# Design review: a nanobody against the Mlp-like protein of Thalictrum thalictroides

The starting design was a 118-residue nanobody that met helices and loops of the Mlp-like protein mainly through CDR2 and CDR3. All structures and binding outcomes here were computer predictions, with nothing measured.

Target: MAAAESNKLDIATDVKCPPHKFYEMLKYTLHHLPLAFPETFKTTEILEGDGESVGTIRLWTYVLPGTTEVLSCKEKVEVIDDENMWIVCKVLEGDLLDQYQHFQIKIHVIPQNEGCSVKWTVEYGKCSEGISDPHHYLDLFVMNNNKLDAYIASKA

Starting binder: QVQLVESGGGLVRPGGSLRLSCAASGSIISIYSMGWYRQAPGKQRELVARINGDGLINYADSVKGRFTISRDNAKNAVYLQMNSLKPEDTAVYYCNAEKIGKPPRDYWGQGTQVTVSS

This is the structural model for those sequences.
């Protein structure tokens, strides 16, 4: 079988929150992430669906950490696997598609003896040879995990 | 626009050390990250090390423990200290600066050759 032409990167963060609770926060990320990380996630909007189930299309506006430019992203929830605690979203439109031909995000909550490991994986293609890999989005995903973990702890 | 000026490449024997330097000038306030990529003949350009505006550092697994990235905020420069060099580190090393915004942009230096051979 020929290798796929898309690129893949991932990063994982160990968090203190129990896996099922963290997973629930990710499923309802429209509500929780703007509260946990307001310096980055500015607005959210449900464009189609209920905001939480497979087939939902939602629009985010955000500012990447360390920057001032307001960006937007329209994404579709493609997969929710409650049994294995992972979610797949596909970017349909947005500023990041100026750099990447396609961009798909998988979030996997992996139980540990204490807390969980939260792994974010991107599958992407570059628009041109000079485009760097999306490490700036991996940076954001690490911060998402840490901000959500702290947010959950503050609600205990 | 952002201009990147690299220095420090050369020929070195296995086990040796080199220090690469890259200084950024021009419209530098919007730079999100700086770092080093490398490309060997016939291979894709790969990340070696990067540092973002918050100080988060990433290394390629193949260089962890041997290479150290650092920066000088006053000079808008990043450095790559390369120790315990191996023949497989032979490549052209490129400085990269990433501006995030509309439009997003990557800036690349001209590259500096690092050759590790006996």

Numbering is sequential along each chain, and residues belong to the binder unless marked as the target's. Y32, R50, N52 and L56 surrounded target D139, while Y32, E98 and I100 met target H136. Further along CDR3, K102 formed a salt bridge with target D95, and D106 hydrogen-bonded to target S132.

## I100→V and P103→I

In CDR3, I100 lay against target L64, T67 and H136, while P103 had no steady partner. With both substitutions, the binder was predicted to bind more strongly, and it became the parent sequence. V100 kept target T67 and H136, I103 grazed target Q99, and the K102 backbone gained a hydrogen bond to that glutamine, although Y32 and E98 lost their hydrogen bonds. Removing proline may have let the loop resettle.

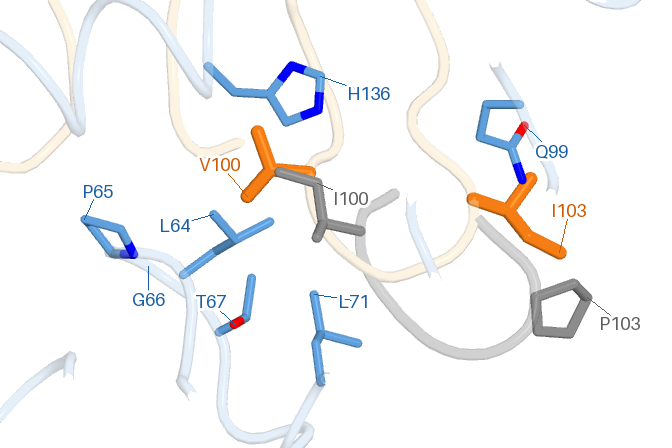
I100→V and P103→I near target T67, Q99 and H136, with old side chains gray, new ones orange and target residues blue. Throughout, dashed lines are the polar contacts of just the one model drawn; the discussion ignores those that don't recur across predictions.

## L56→Y

In CDR2, L56 rested against target D139 and V142. Tyrosine was expected to weaken the complex greatly. No reliable pose emerged, possibly because the ring was too bulky beside the target helix.

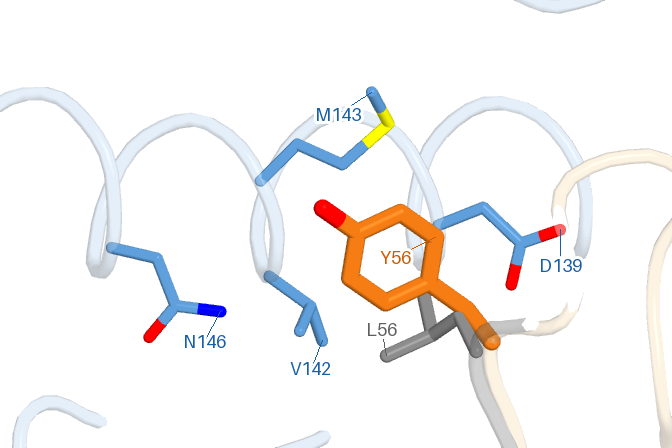
L56→Y beside target D139, V142 and M143.

## S33→P, R50→K, L56→R and V100→T

S33 in CDR1 grazed target D139, R50 formed a salt bridge to it, and L56 lay against it. V100 touched target T67 and H136. This variant's predicted hold was far weaker, with no dependable placement. Disturbing several neighbors of the aspartate was a plausible cause.

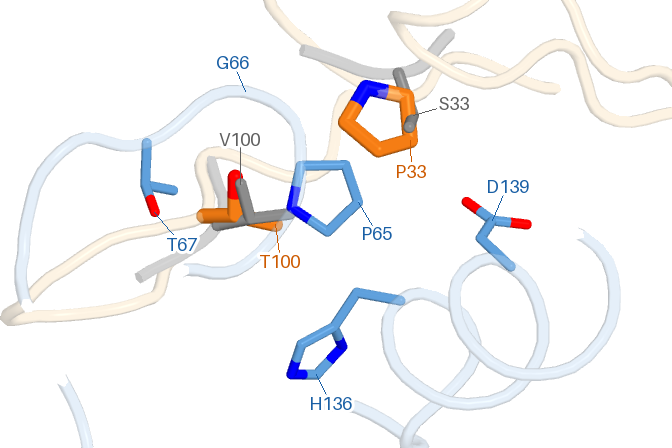
V100→T and S33→P overlaid on the parent pose, near target T67, H136 and D139.

## L56→N

Asparagine replaced the leucine touching target D139 and V142. The modelled binder fell far short of the parent sequence and could not be placed reliably. The two side chains are similar in size, which suggested that leucine's nonpolar surface mattered.

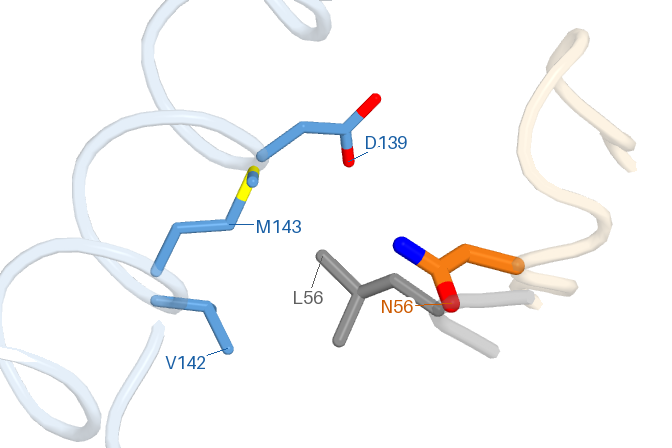
L56→N beside target D139, V142 and M143.

## N52→G, V100→L, K102→L and D106→Q

N52, K102 and D106 made polar links to target D139, D95 and S132 respectively, and V100 touched target T67 and H136. The prediction was a large loss in affinity, with no clear pose. Changing those polar links together probably cost too much.

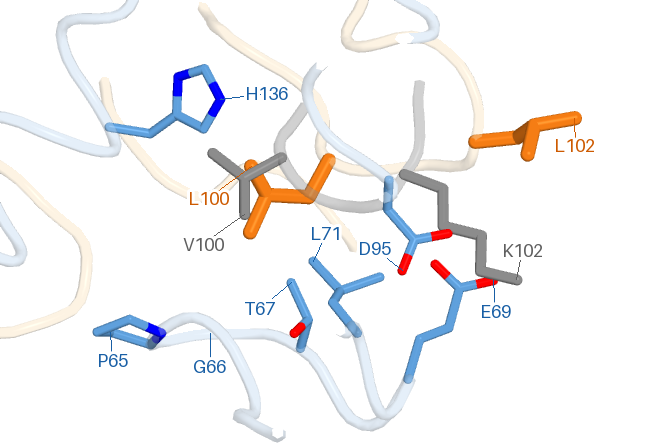
K102→L and V100→L overlaid on the parent pose, near target T67, D95 and H136.

## V100→S and P104→Q

Both original residues touched target H136, and V100 also met target T67. Predicted recognition was poorer than in the parent sequence. Q104 gained a backbone hydrogen bond to target Q99, but S100 only skimmed the surface, so the loss of valine's packing may have outweighed that gain.

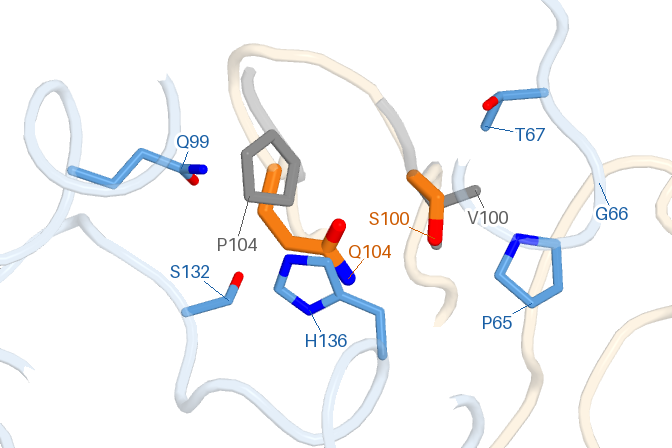
P104→Q and V100→S near target T67, Q99 and H136.

## P104→S

The proline against target H136 was replaced alone. With serine, the binder was predicted to bind more strongly, and it became the parent sequence. S104 hydrogen-bonded to target H136 and, through its backbone, to target Q99, while E98 regained its bond to the histidine. Serine's hydroxyl and backbone NH, both absent from proline, likely suited this polar patch.

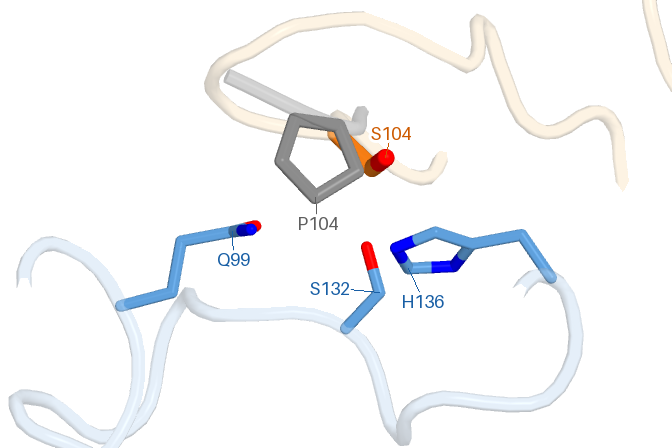
P104→S among target Q99, S132 and H136.

## L56→Y and R105→S

L56 contacted target D139 and V142, while R105 in CDR3 brushed target S132. The pair was expected to weaken the complex severely. The pose was unresolved, and the tyrosine, already damaging alone, was the likely cause.

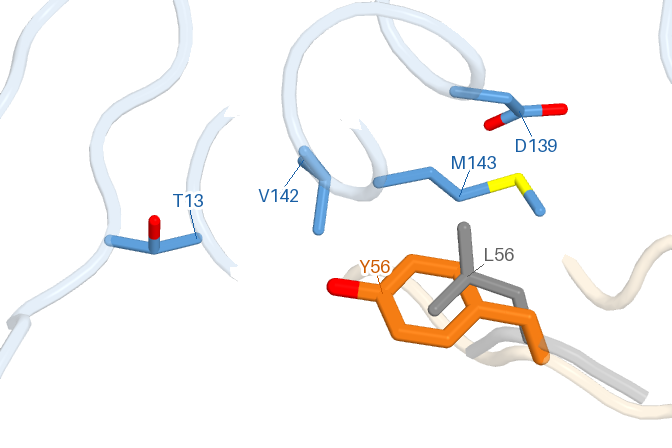
L56→Y overlaid on the parent pose, near target D139, V142 and M143.

## S33→A and D54→V

S33 now had no steady contact, and D54 in CDR2 grazed target P65 and G66. This variant's computed hold was stronger, and both substitutions were kept. V54 nestled against target P65 and M143, and N52 added packing against target D139, while A33 had no steady partner. Valine plausibly suited those nonpolar neighbors better than aspartate, though it was not tested alone.

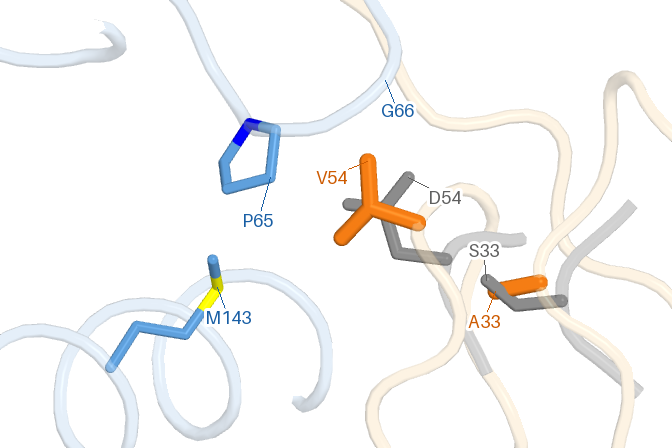
D54→V and S33→A with target P65, G66 and M143.

## E98→Y, V100→Y, G101→F and I103→R

E98 hydrogen-bonded to target H136, V100 pressed against it, G101 skimmed target L64 and Q99, and I103 met that glutamine. The variant was predicted to underperform the parent sequence badly and had no reliable pose. Three new aromatic rings may have overcrowded CDR3.

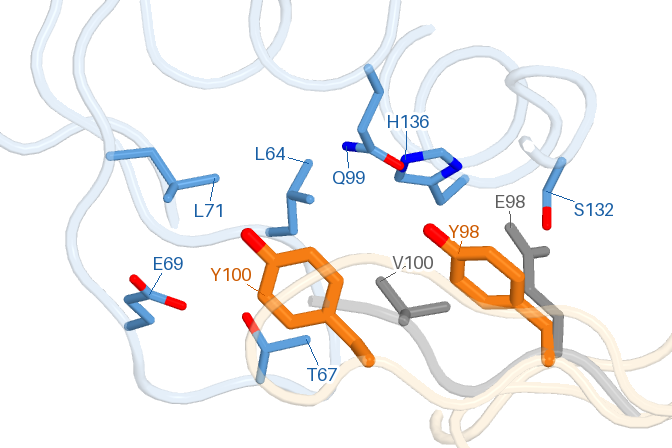
V100→Y and E98→Y near target L64, T67 and H136.

## R50→K and D106→A

R50 lay against target H135 and paired with target D139, while D106 hydrogen-bonded to target S132. A large loss in affinity was predicted. K50 lost the salt bridge and only brushed target H135, whereas A106 still touched target S132 and gained a backbone hydrogen bond with target G130. Lysine apparently could not replace arginine's longer reach and broad charged tip.

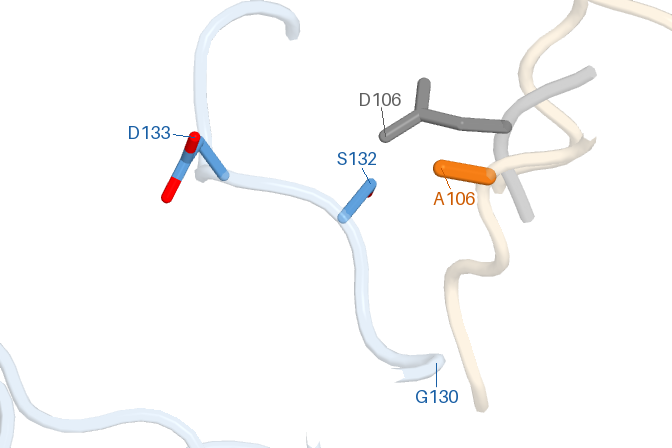
D106→A beside target G130, S132 and D133.

## V54→D, K102→R, I103→P and S104→A

V54 touched target P65 and M143, K102 paired with target D95, I103 met target Q99, and S104 hydrogen-bonded to target Q99, S132 and H136. Predicted recognition was far poorer than in the parent sequence, and the pose shifted. R102 bridged to target E69 and D95, but this seemingly could not offset reduced packing at 54 and 103 and the lost serine bonds.

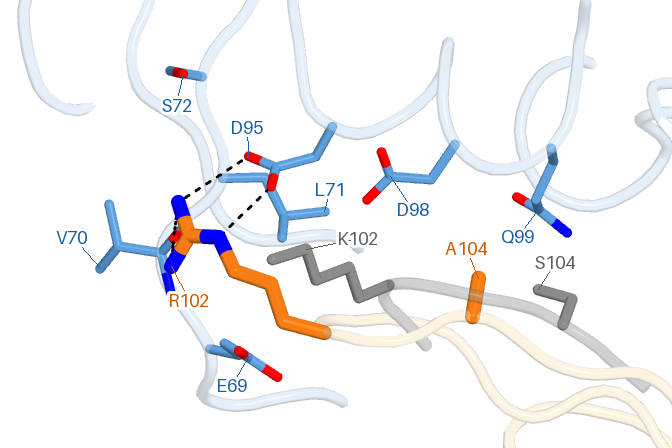
K102→R and S104→A near target E69, D95 and Q99.

## G53→N and R105→L

G53 in CDR2 had no steady contact, and R105 brushed target S132. The edited binder was predicted to bind about as strongly, so the parent sequence stayed. N53 hydrogen-bonded to the backbone of target P65, L105 remained peripheral, and V100 lost target T67. Gains and losses may have cancelled.

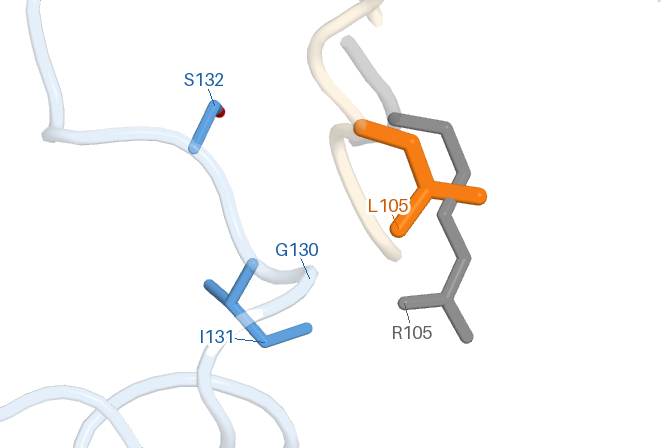
R105→L beside target G130, I131 and S132.

## E98→T, G101→L, I103→L and R105→W

E98 bonded to target H136 and I103 met target Q99, while G101 and R105 made only glancing contacts. These substitutions were expected to weaken the complex greatly. W105 settled against target G130 and I131, and L103 against target D98 and Q99. However, T98 lost target H136, and L47, N52 and V54 each lost some packing, which probably mattered more.

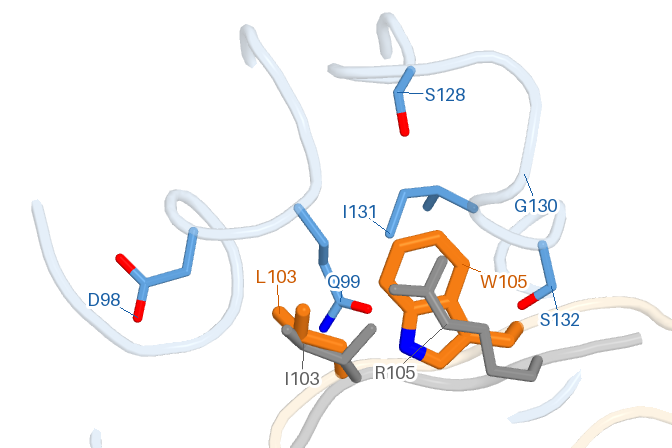
R105→W and I103→L near target D98, Q99, G130 and I131.

## R50→E, L56→F, K102→T and I103→L

R50 and K102 paired with target D139 and D95, L56 lay along the target helix, and I103 met target Q99. The predicted hold was far weaker, with no settled pose. Removing both positive charges and placing glutamate beside an aspartate were likely liabilities.

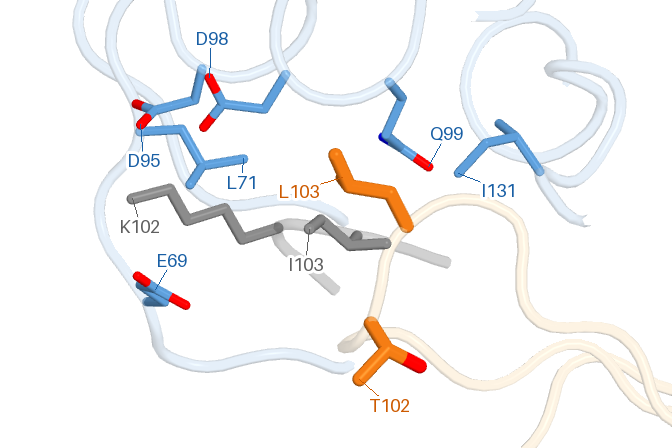
K102→T and I103→L overlaid on the parent pose, near target E69, D95 and Q99.

## R50→K, N52→E, I103→A and R105→L

R50 and N52 engaged target D139, I103 touched target Q99, and R105 grazed target S132. The modelled binder performed far below the parent sequence and could not be positioned reliably. E52 may have repelled the aspartate, compounding the loss of R50.

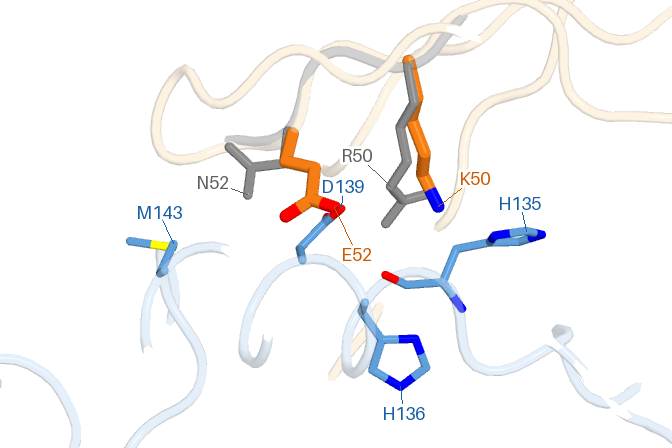
N52→E and R50→K overlaid on the parent pose, near target H135 and D139.

## G53→N, N58→T, K99→I and D106→S

G53 and K99 lacked steady contacts. N58 in CDR2 touched target I11 and hydrogen-bonded to target D139, and D106 bonded to target S132. The prediction was a gain in affinity, and this variant became the parent sequence.

N53 hydrogen-bonded to the backbone of target G66, S106 paired backbones with target G130, and Y32 engaged target T67, H136 and D139. T58 only grazed target I11, I99 had no steady partner, and V54 lost its packing. The new hydrogen bonds may have outweighed the losses, but no single substitution could be credited.

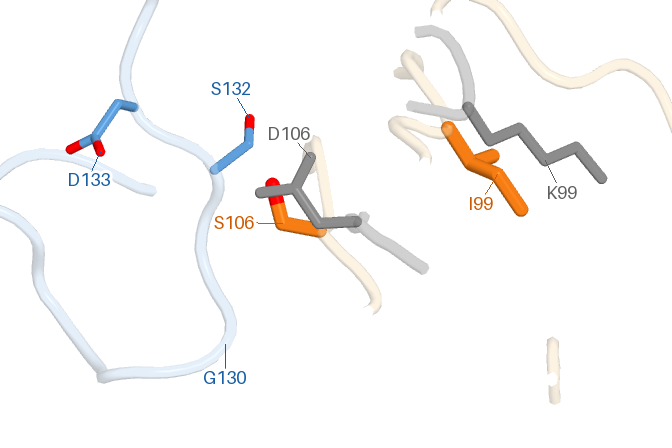
D106→S and K99→I with target G130, S132 and D133.

## N52→K and E98→L

N52 hydrogen-bonded to target D139, while E98 now only skimmed target H135 and H136. Predicted recognition was far poorer than in the parent sequence, with no trustworthy pose. Lysine may have been too long despite its favorable charge, although leucine at 98 could also have contributed.

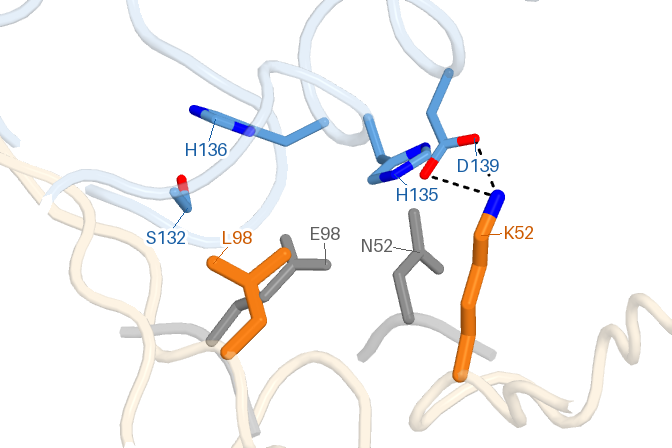
N52→K and E98→L near target H135, H136 and D139.

## The resulting design and what the target favored

The best design carried S33→A, G53→N, D54→V, N58→T, K99→I, I100→V, P103→I, P104→S and D106→S. It was predicted to bind far better than the start, with a confidently modelled interface.

Final binder: QVQLVESGGGLVRPGGSLRLSCAASGSIISIYAMGWYRQAPGKQRELVARINNVGLITYADSVKGRFTISRDNAKNAVYLQMNSLKPEDTAVYYCNAEIVGKISRSYWGQGTQVTVSS

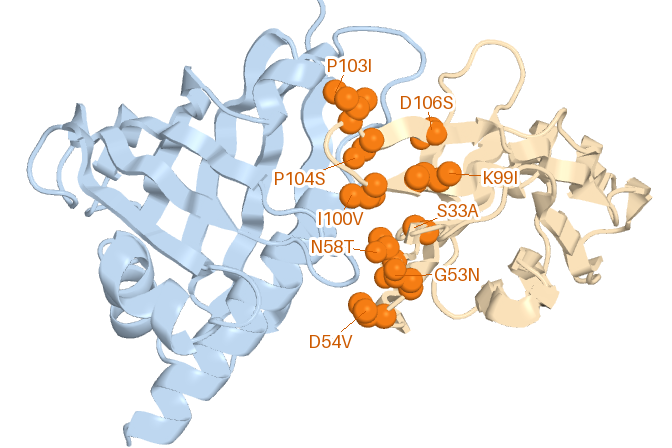
The final complex, with the target pale blue, the binder pale orange and side chains changed from the start as orange spheres.

The predictions favored surrounding target D139 with arginine at 50, asparagine at 52 and leucine at 56, supported by Y32. The evidence was most direct at 56, where tyrosine and asparagine each did heavy damage alone. Every variant altering R50 or N52 also fared far worse, but each carried other substitutions.

In CDR3, they favored a compact nonpolar residue at 100 against target T67 and H136, lysine at 102 facing target D95, and serine at 104 bonding to target Q99, S132 and H136. That serine was the only gain isolated by a single substitution. Isoleucine at 103 and hydrogen bonds to the target's loop backbones from 53 and 106 accompanied gains in combination.

The predictions argued against acidic residues facing target D139, clustered aromatics in CDR3 and proline at 104. New contacts alone were a poor guide, since an extra salt bridge and added packing at the rim both appeared in much poorer variants that had given up established interactions.